# A nanobody interface on a stringent starvation protein A homolog

The nanobody covered a surface formed by the N-terminus, several β-strands with their adjoining loops, and a helix of its target, a stringent starvation protein A homolog from Pseudomonadota. All structures and effects on binding were computed rather than measured.

Target sequence: MSLPILYSYWRSSASYRVRIALALKGIAYENHPISLINDEQKSTAYLAQNPQGFVPTFITATGEILTQSIAIIEYLEEIQPHPALLPTKAGKAAHCRAIAQIIACDIHPLNNLRVLKKLTRELCISDTAKNEWYAHWIYQGFTAIEALLPTILTDGPMSMGDTPGYLECFLIPQIYNAKRFNLDLSPYPILTQLYTVALNHSAIQAAHPDKQSDCPPK

Starting nanobody sequence: QVQLQESGGGLVQAGGSLTLSCAVSGLTFSDYNMGWFRQAPGKEREFVAAIIAVGGPTYYTDSVKGRFTISRDNAKNTVFLQMNSLKPEDTAVYYCAALQGRPGSSLVDPDDYDYWGQGTQVTVSS

The predicted pose of the binder on its target:
């Protein structure tokens, strides 16, 4: 069969999640950049395959069109169970998923660029108020994640011991965004240390936004 | 009214080449994934190749990979199948099909395709 296809934008948090999962699974794929700056996600052809107009969109090796980063990563875990992204102990796997859902459901949707544009352009909040909004939701989520991480990080520095897993697919992109916004992460030493260790892993490096073909030159 | 019209079929010697065309009208061609399927006598219709509307990625069944090339010309509302190194087992009726891509649909599943052509016969003699 042909390679699976990932429609992605280099700096998209949700695209980065899926790139990490693909890299951890060792799954080769064809990357097709979609420029969010040029609104390519709003084209008629793209909206047909992804009605929300978001990245990523994933087309499987068997030609199936999938959307939503959680759904895509759960699909990858199901079709290729090894290497596993989740611990075998059901309670620990549930905790990994809970952290991923804090990010995917309670942080990222409130801080996505489309929300920030709505706040500033249509609701006319100041840039100061926008920055406070952005920081608030990250700090709310990171405070909870920091408290949860010790129960997960029992067998090494990352959720799967010495390797990243499902949790890092969501956490690493969110920390990347927090750092890009110059947020003070000093209250969160456990999650900061996890980020530092994870960035040394080849899968995280390969998936990194700076390594993508559509990343602009510095 | 949507119409898909295949052409370019015929009789060809093994090892030869043939180009199929499918002219499409009645839809916004650039929005559709386009596929080729084939049906040999006594067999089910099977996936051959597809080309995706967004960015033009292509998919092939394993038995034609490296021998067949799917392409499209959005200005002419036409999809093509270049068939090289033809074998007797490539003998079939070839159908053009259109799929407006949507979540949950599959490029290789004929039941997911929205519109179909009438078919064109390809016969590869030994």

Numbering is sequential along each chain rather than by an antibody scheme. In the starting model, CDR1 touched target T44, CDR2 lay against target I5, Y7, H32 and I59, and CDR3 ran from target A48 and Q49 to backbone hydrogen bonds with target G63 and I65. Each variant was made by mutating the running best, initially the starting nanobody.

## CDR2 and CDR3 along the target strands

The A53->F + Y59->H variant was classified as strongly affinity-reducing in the prediction. Binder A53 had only grazed target A45, whereas binder Y59 had rested against target S2, I5, I59 and G63 and hydrogen-bonded to the backbone of target I59 and T60. No reliable binding mode emerged. Histidine may have been too short to replace tyrosine, although crowding by phenylalanine was also possible.

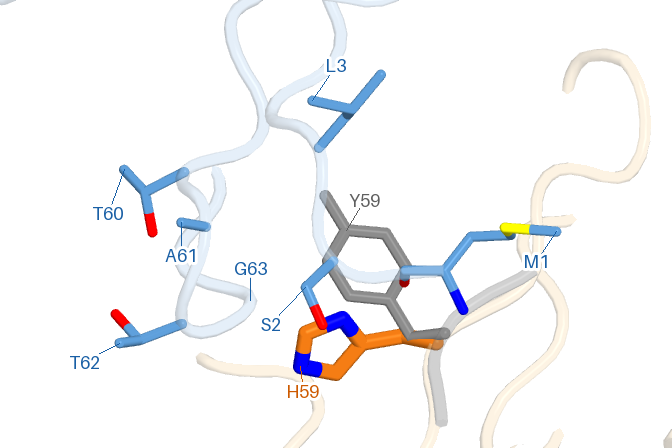
Y59->H near target S2, T60 and G63, with the old side chain in gray, the new one in orange and target residues in blue. The close-ups each come from a single predicted structure, whose polar contacts are dashed; only those that persist from model to model count as bonds in the text.

For P103->F + S106->I, the computed call was much worse. Binder P103 had lain against target Q49 and P51, while binder S106 had touched target E64 and bonded to the target T62 backbone. The variant could not be placed with confidence, perhaps because it lacked both proline's rigidity and serine's hydroxyl.

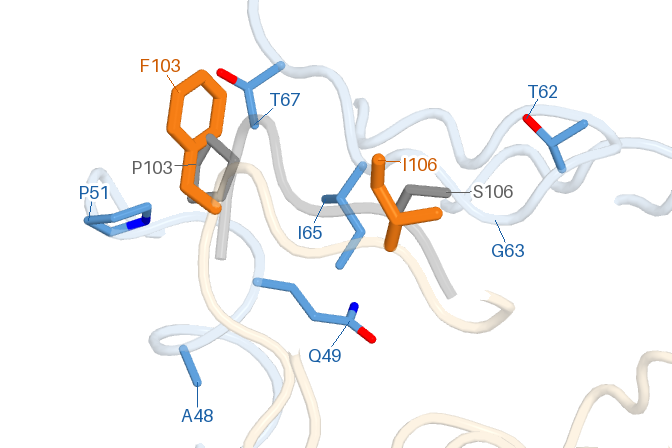
P103->F + S106->I beside target Q49, P51, T62 and I65.

Where D31->L + G55->S + S106->F was introduced, predicted affinity fell steeply. Binder D31 had contacted target T44, and binder G55 had brushed target H32. The new complex was too uncertain to read. Position 106 again lost the hydroxyl that bonded to target T62, but its share of the effect was not isolated.

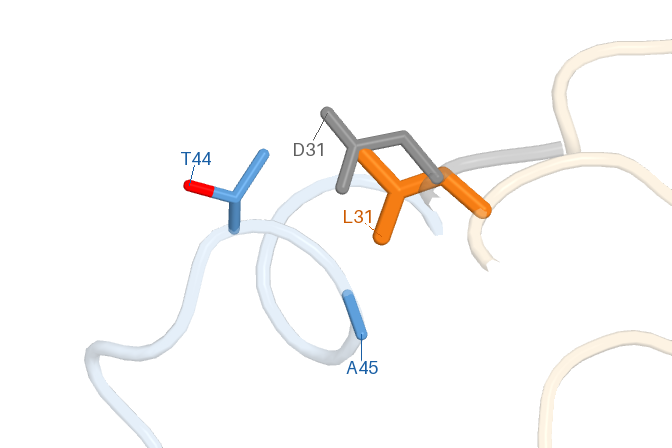
D31->L beside target T44 and A45.

Once the binder acquired Y59->E + S105->G, the complex was predicted to be far less stable. Binder S105 had paired with target I65 through its backbone, and the variant gave no dependable structure for comparison. Glutamate at position 59 plausibly placed a charge where an aromatic ring had covered the nonpolar target residues I5 and I59.

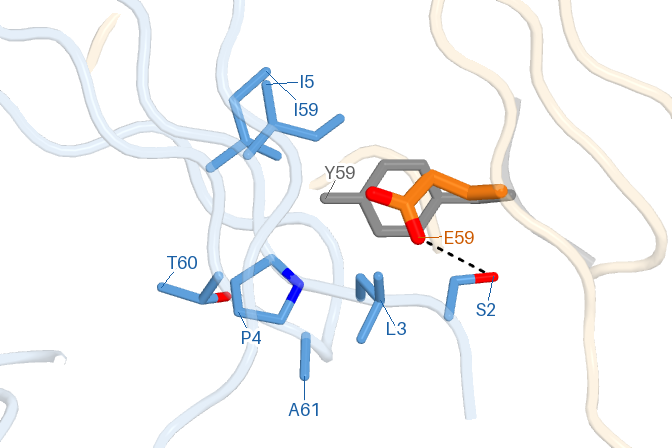
Y59->E among target S2, I5, I59 and T60.

## The target helix and neighboring strands

As a result of D31->L + S105->G, much predicted affinity was lost. Binder L31 kept the contact with target T44 and added target A45, while binder G105 retained the backbone bond to target I65. These contacts did not explain the loss.

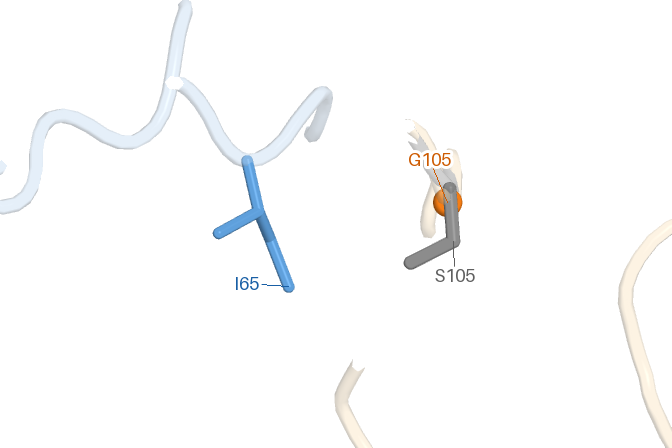
S105->G next to target I65.

The G55->N + R102->G variant was classified as affinity-enhancing in the prediction and became the running best. Binder N55 hydrogen-bonded to the target P33 backbone, where glycine had merely skimmed target H32. Binder R102 had made marginal contact with target A48, Q49 and I65, whereas G102 formed a backbone-to-backbone bond with target A48, possibly because glycine let the loop settle closer.

Elsewhere, binder D31 gained hydrogen bonds to target T44 and the A45 backbone, and binder N33 gained one to target Q49, which no longer packed against binder V54 or P103. The added polar bonds may have outweighed that loss, though neither mutation was tested alone.

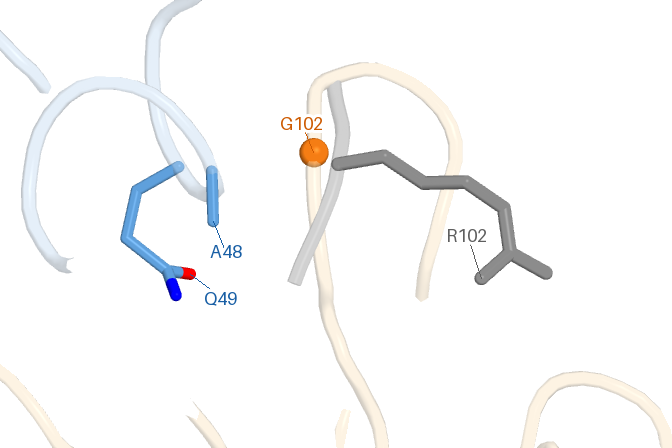
R102->G beside target A48 and Q49.

For N33->R + P57->T, the computed call was much worse. Binder N33 had bonded to target Q49, and binder P57 had sat against target I5 and H32. The model found no convincing placement. Arginine may have been too long for the asparagine's role, and threonine may have loosened CDR2.

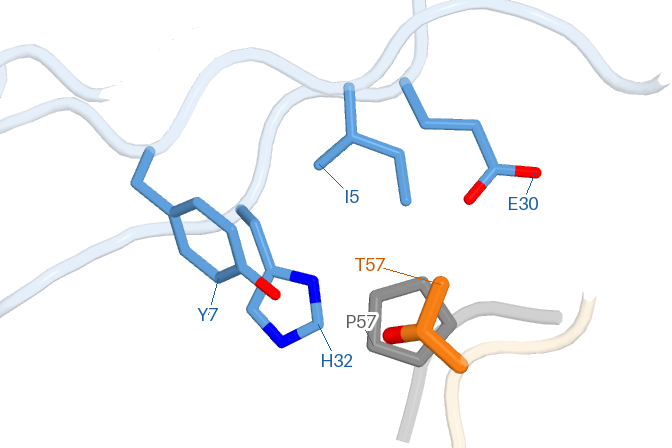
P57->T near target I5, Y7, E30 and H32.

## The CDR3 strand edge and the loop prolines

Where L107->D + V108->K was made, modelled affinity dropped sharply. Binder L107 had packed against target G63 and paired with its backbone, and binder V108 had leaned on target T62. The variant's position was unresolved. Charged groups are costly to strip of water and probably suited these close contacts poorly.

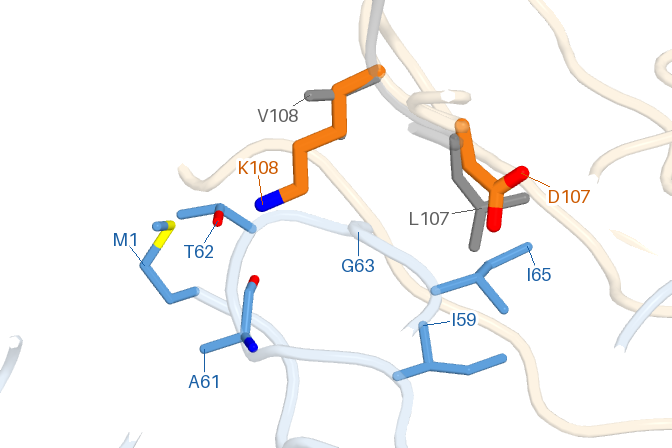
L107->D + V108->K, superimposed on the earlier design's pose, near target T62, G63 and I65.

With P57->L + P103->L in the binder, the complex was expected to be far less stable. Binder P57 had contacted target I5 and H32, and binder P103 had contacted target P51. No trustworthy arrangement remained. Because leucine is also nonpolar, the result suggested that proline's compact shape or backbone restraint mattered at one or both sites.

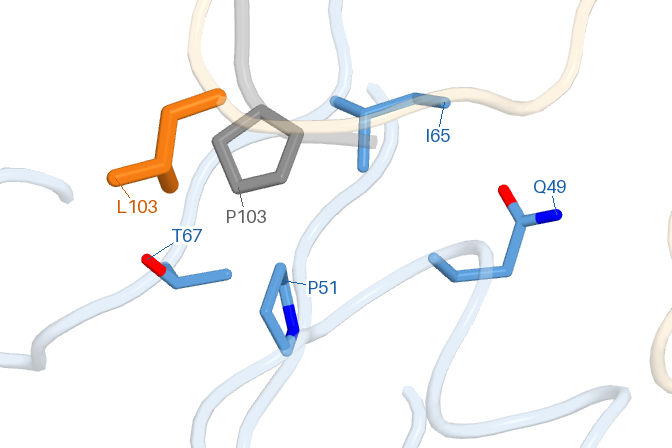
P103->L near target Q49, P51, I65 and T67.

As a result of G104->E + V108->R, a large loss of affinity was predicted. Binder G104 had shared a backbone bond with target I65, and binder V108 had touched target T62. New contacts could not be assigned. Glutamate may have distorted a turn that relied on glycine, while position 108 again received a long, charged side chain.

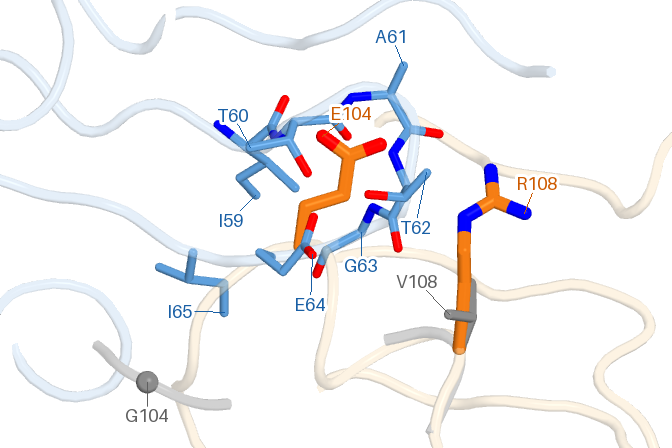
G104->E + V108->R, overlaid on the earlier design's pose, beside target T62, E64 and I65.

The P57->F + G102->D + S105->L variant was computationally classified as strongly affinity-reducing. The replaced residues had supplied packing against target I5 and H32 and backbone bonds to target A48 and I65. The bound geometry became uncertain, possibly because larger side chains hindered the close approach of the loops.

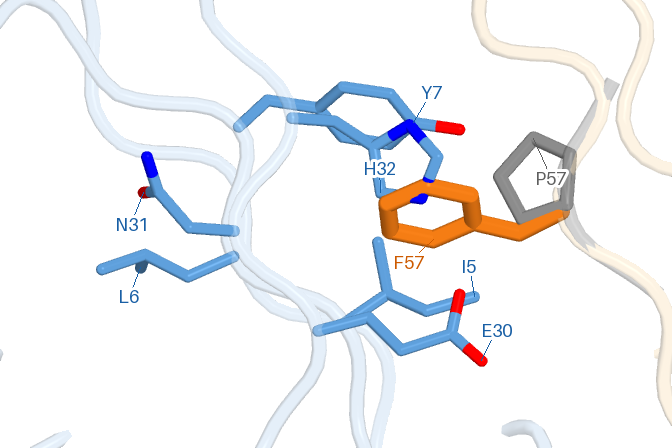
P57->F, placed on the earlier design's pose, near target I5, Y7 and H32.

For G56->N + L107->I + V108->T, the computed call was better, and all three mutations were carried forward. Binder position 56 made no persistent target contact before or after, and binder I107 kept leucine's interactions with target G63. Binder T108 replaced valine's packing with a hydrogen bond to the target T62 backbone. Threonine adds a hydroxyl at about valine's size, a plausible but unisolated source of the gain. Meanwhile, binder Y59 lost contact with target G63, and binder G104 lost its bond to target I65.

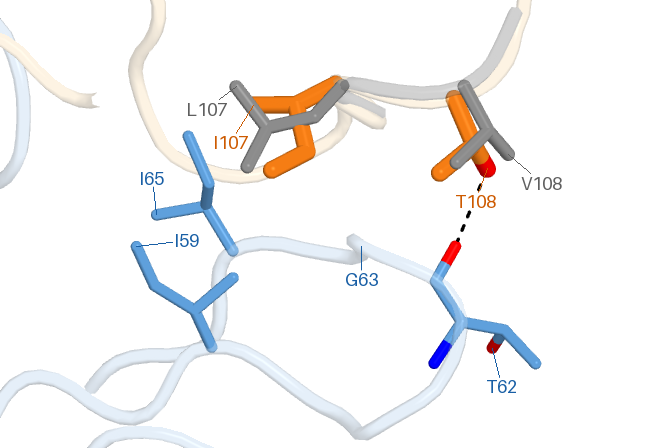
L107->I + V108->T beside target I59, T62, G63 and I65.

## CDR2 between target H32 and the N-terminus

Where N55->V + Y59->P was made, predicted affinity declined greatly. Binder N55 had packed against target H32 in the running best, whereas V55 met target Y7. Binder P59 touched only target M1, giving up tyrosine's packing on target S2, I5 and I59 and its bonds to the target backbone, the likeliest cost. Binder N33 and Q100 also lost bonds to target Q49. Binder G104 regained its bond to target I65 and binder T108 reached target M1, evidently without compensating.

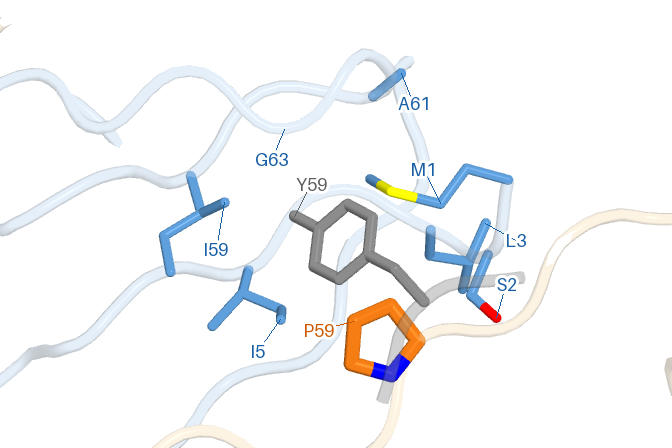
Y59->P among target M1, S2, I5 and I59.

Once the binder acquired N55->Q + L99->N, the complex was predicted to be more stable, and this variant became the running best. Where binder N55 had rested on target H32, Q55 hydrogen-bonded to it and to the target P33 backbone, perhaps through its longer reach. Binder position 99 had no lasting target contact in either form, although an indirect effect on CDR3 remained possible. The backbones of binder G102 and G104 gained bonds to target Q49 and I65, respectively.

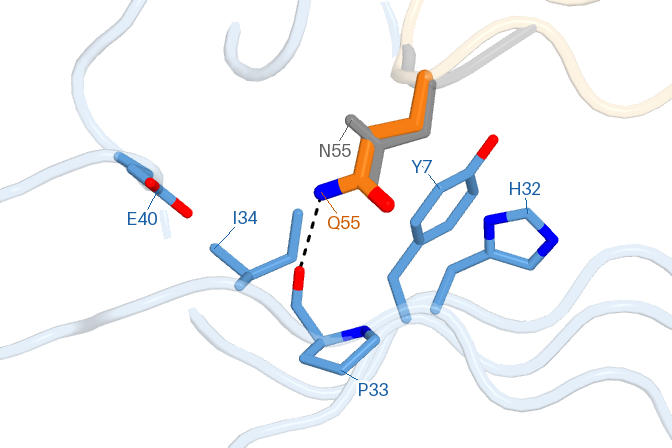
N55->Q near target Y7, H32, P33 and E40.

## The whole interface

The best design overall carried G55->Q + G56->N + L99->N + R102->G + L107->I + V108->T. It was predicted to bind far better than the starting nanobody, and its interface was modelled with confidence.

Final nanobody sequence: QVQLQESGGGLVQAGGSLTLSCAVSGLTFSDYNMGWFRQAPGKEREFVAAIIAVQNPTYYTDSVKGRFTISRDNAKNTVFLQMNSLKPEDTAVYYCAANQGGPGSSITDPDDYDYWGQGTQVTVSS

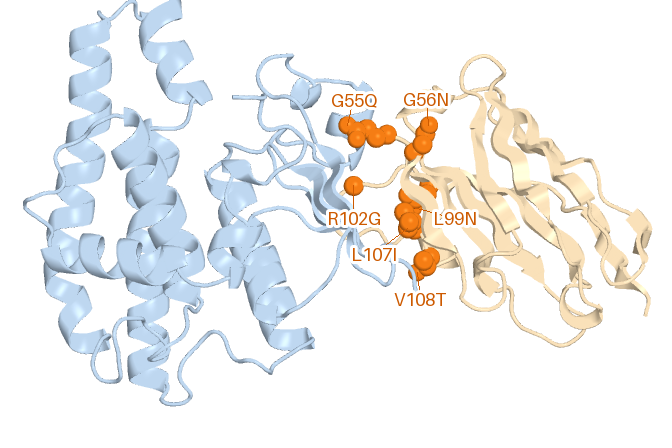
The final complex, with the target in pale blue, the binder in pale orange and side chains that differ from the start as orange spheres.

The predictions favored a binder that covered target I5, Y7 and I59 with nonpolar and aromatic CDR2 residues, namely P57, Y59 and the unvaried I52 and V54. Around this patch they favored hydrogen-bonding side chains: binder D31 and N33 toward the target helix, binder Q55 toward target H32 and P33, and binder S106 and T108 toward target T62. CDR3 engaged largely through its backbone and fared best with glycine at 102 and 104, proline at 103, serine at 105 and an aliphatic residue at 107.

The predictions disfavored variants that replaced binder Y59 or either interface proline, put leucine at 31, added bulk at 104 to 106, or placed charge at 107 or 108. Because every variant combined mutations, these preferences for individual positions remained inferences.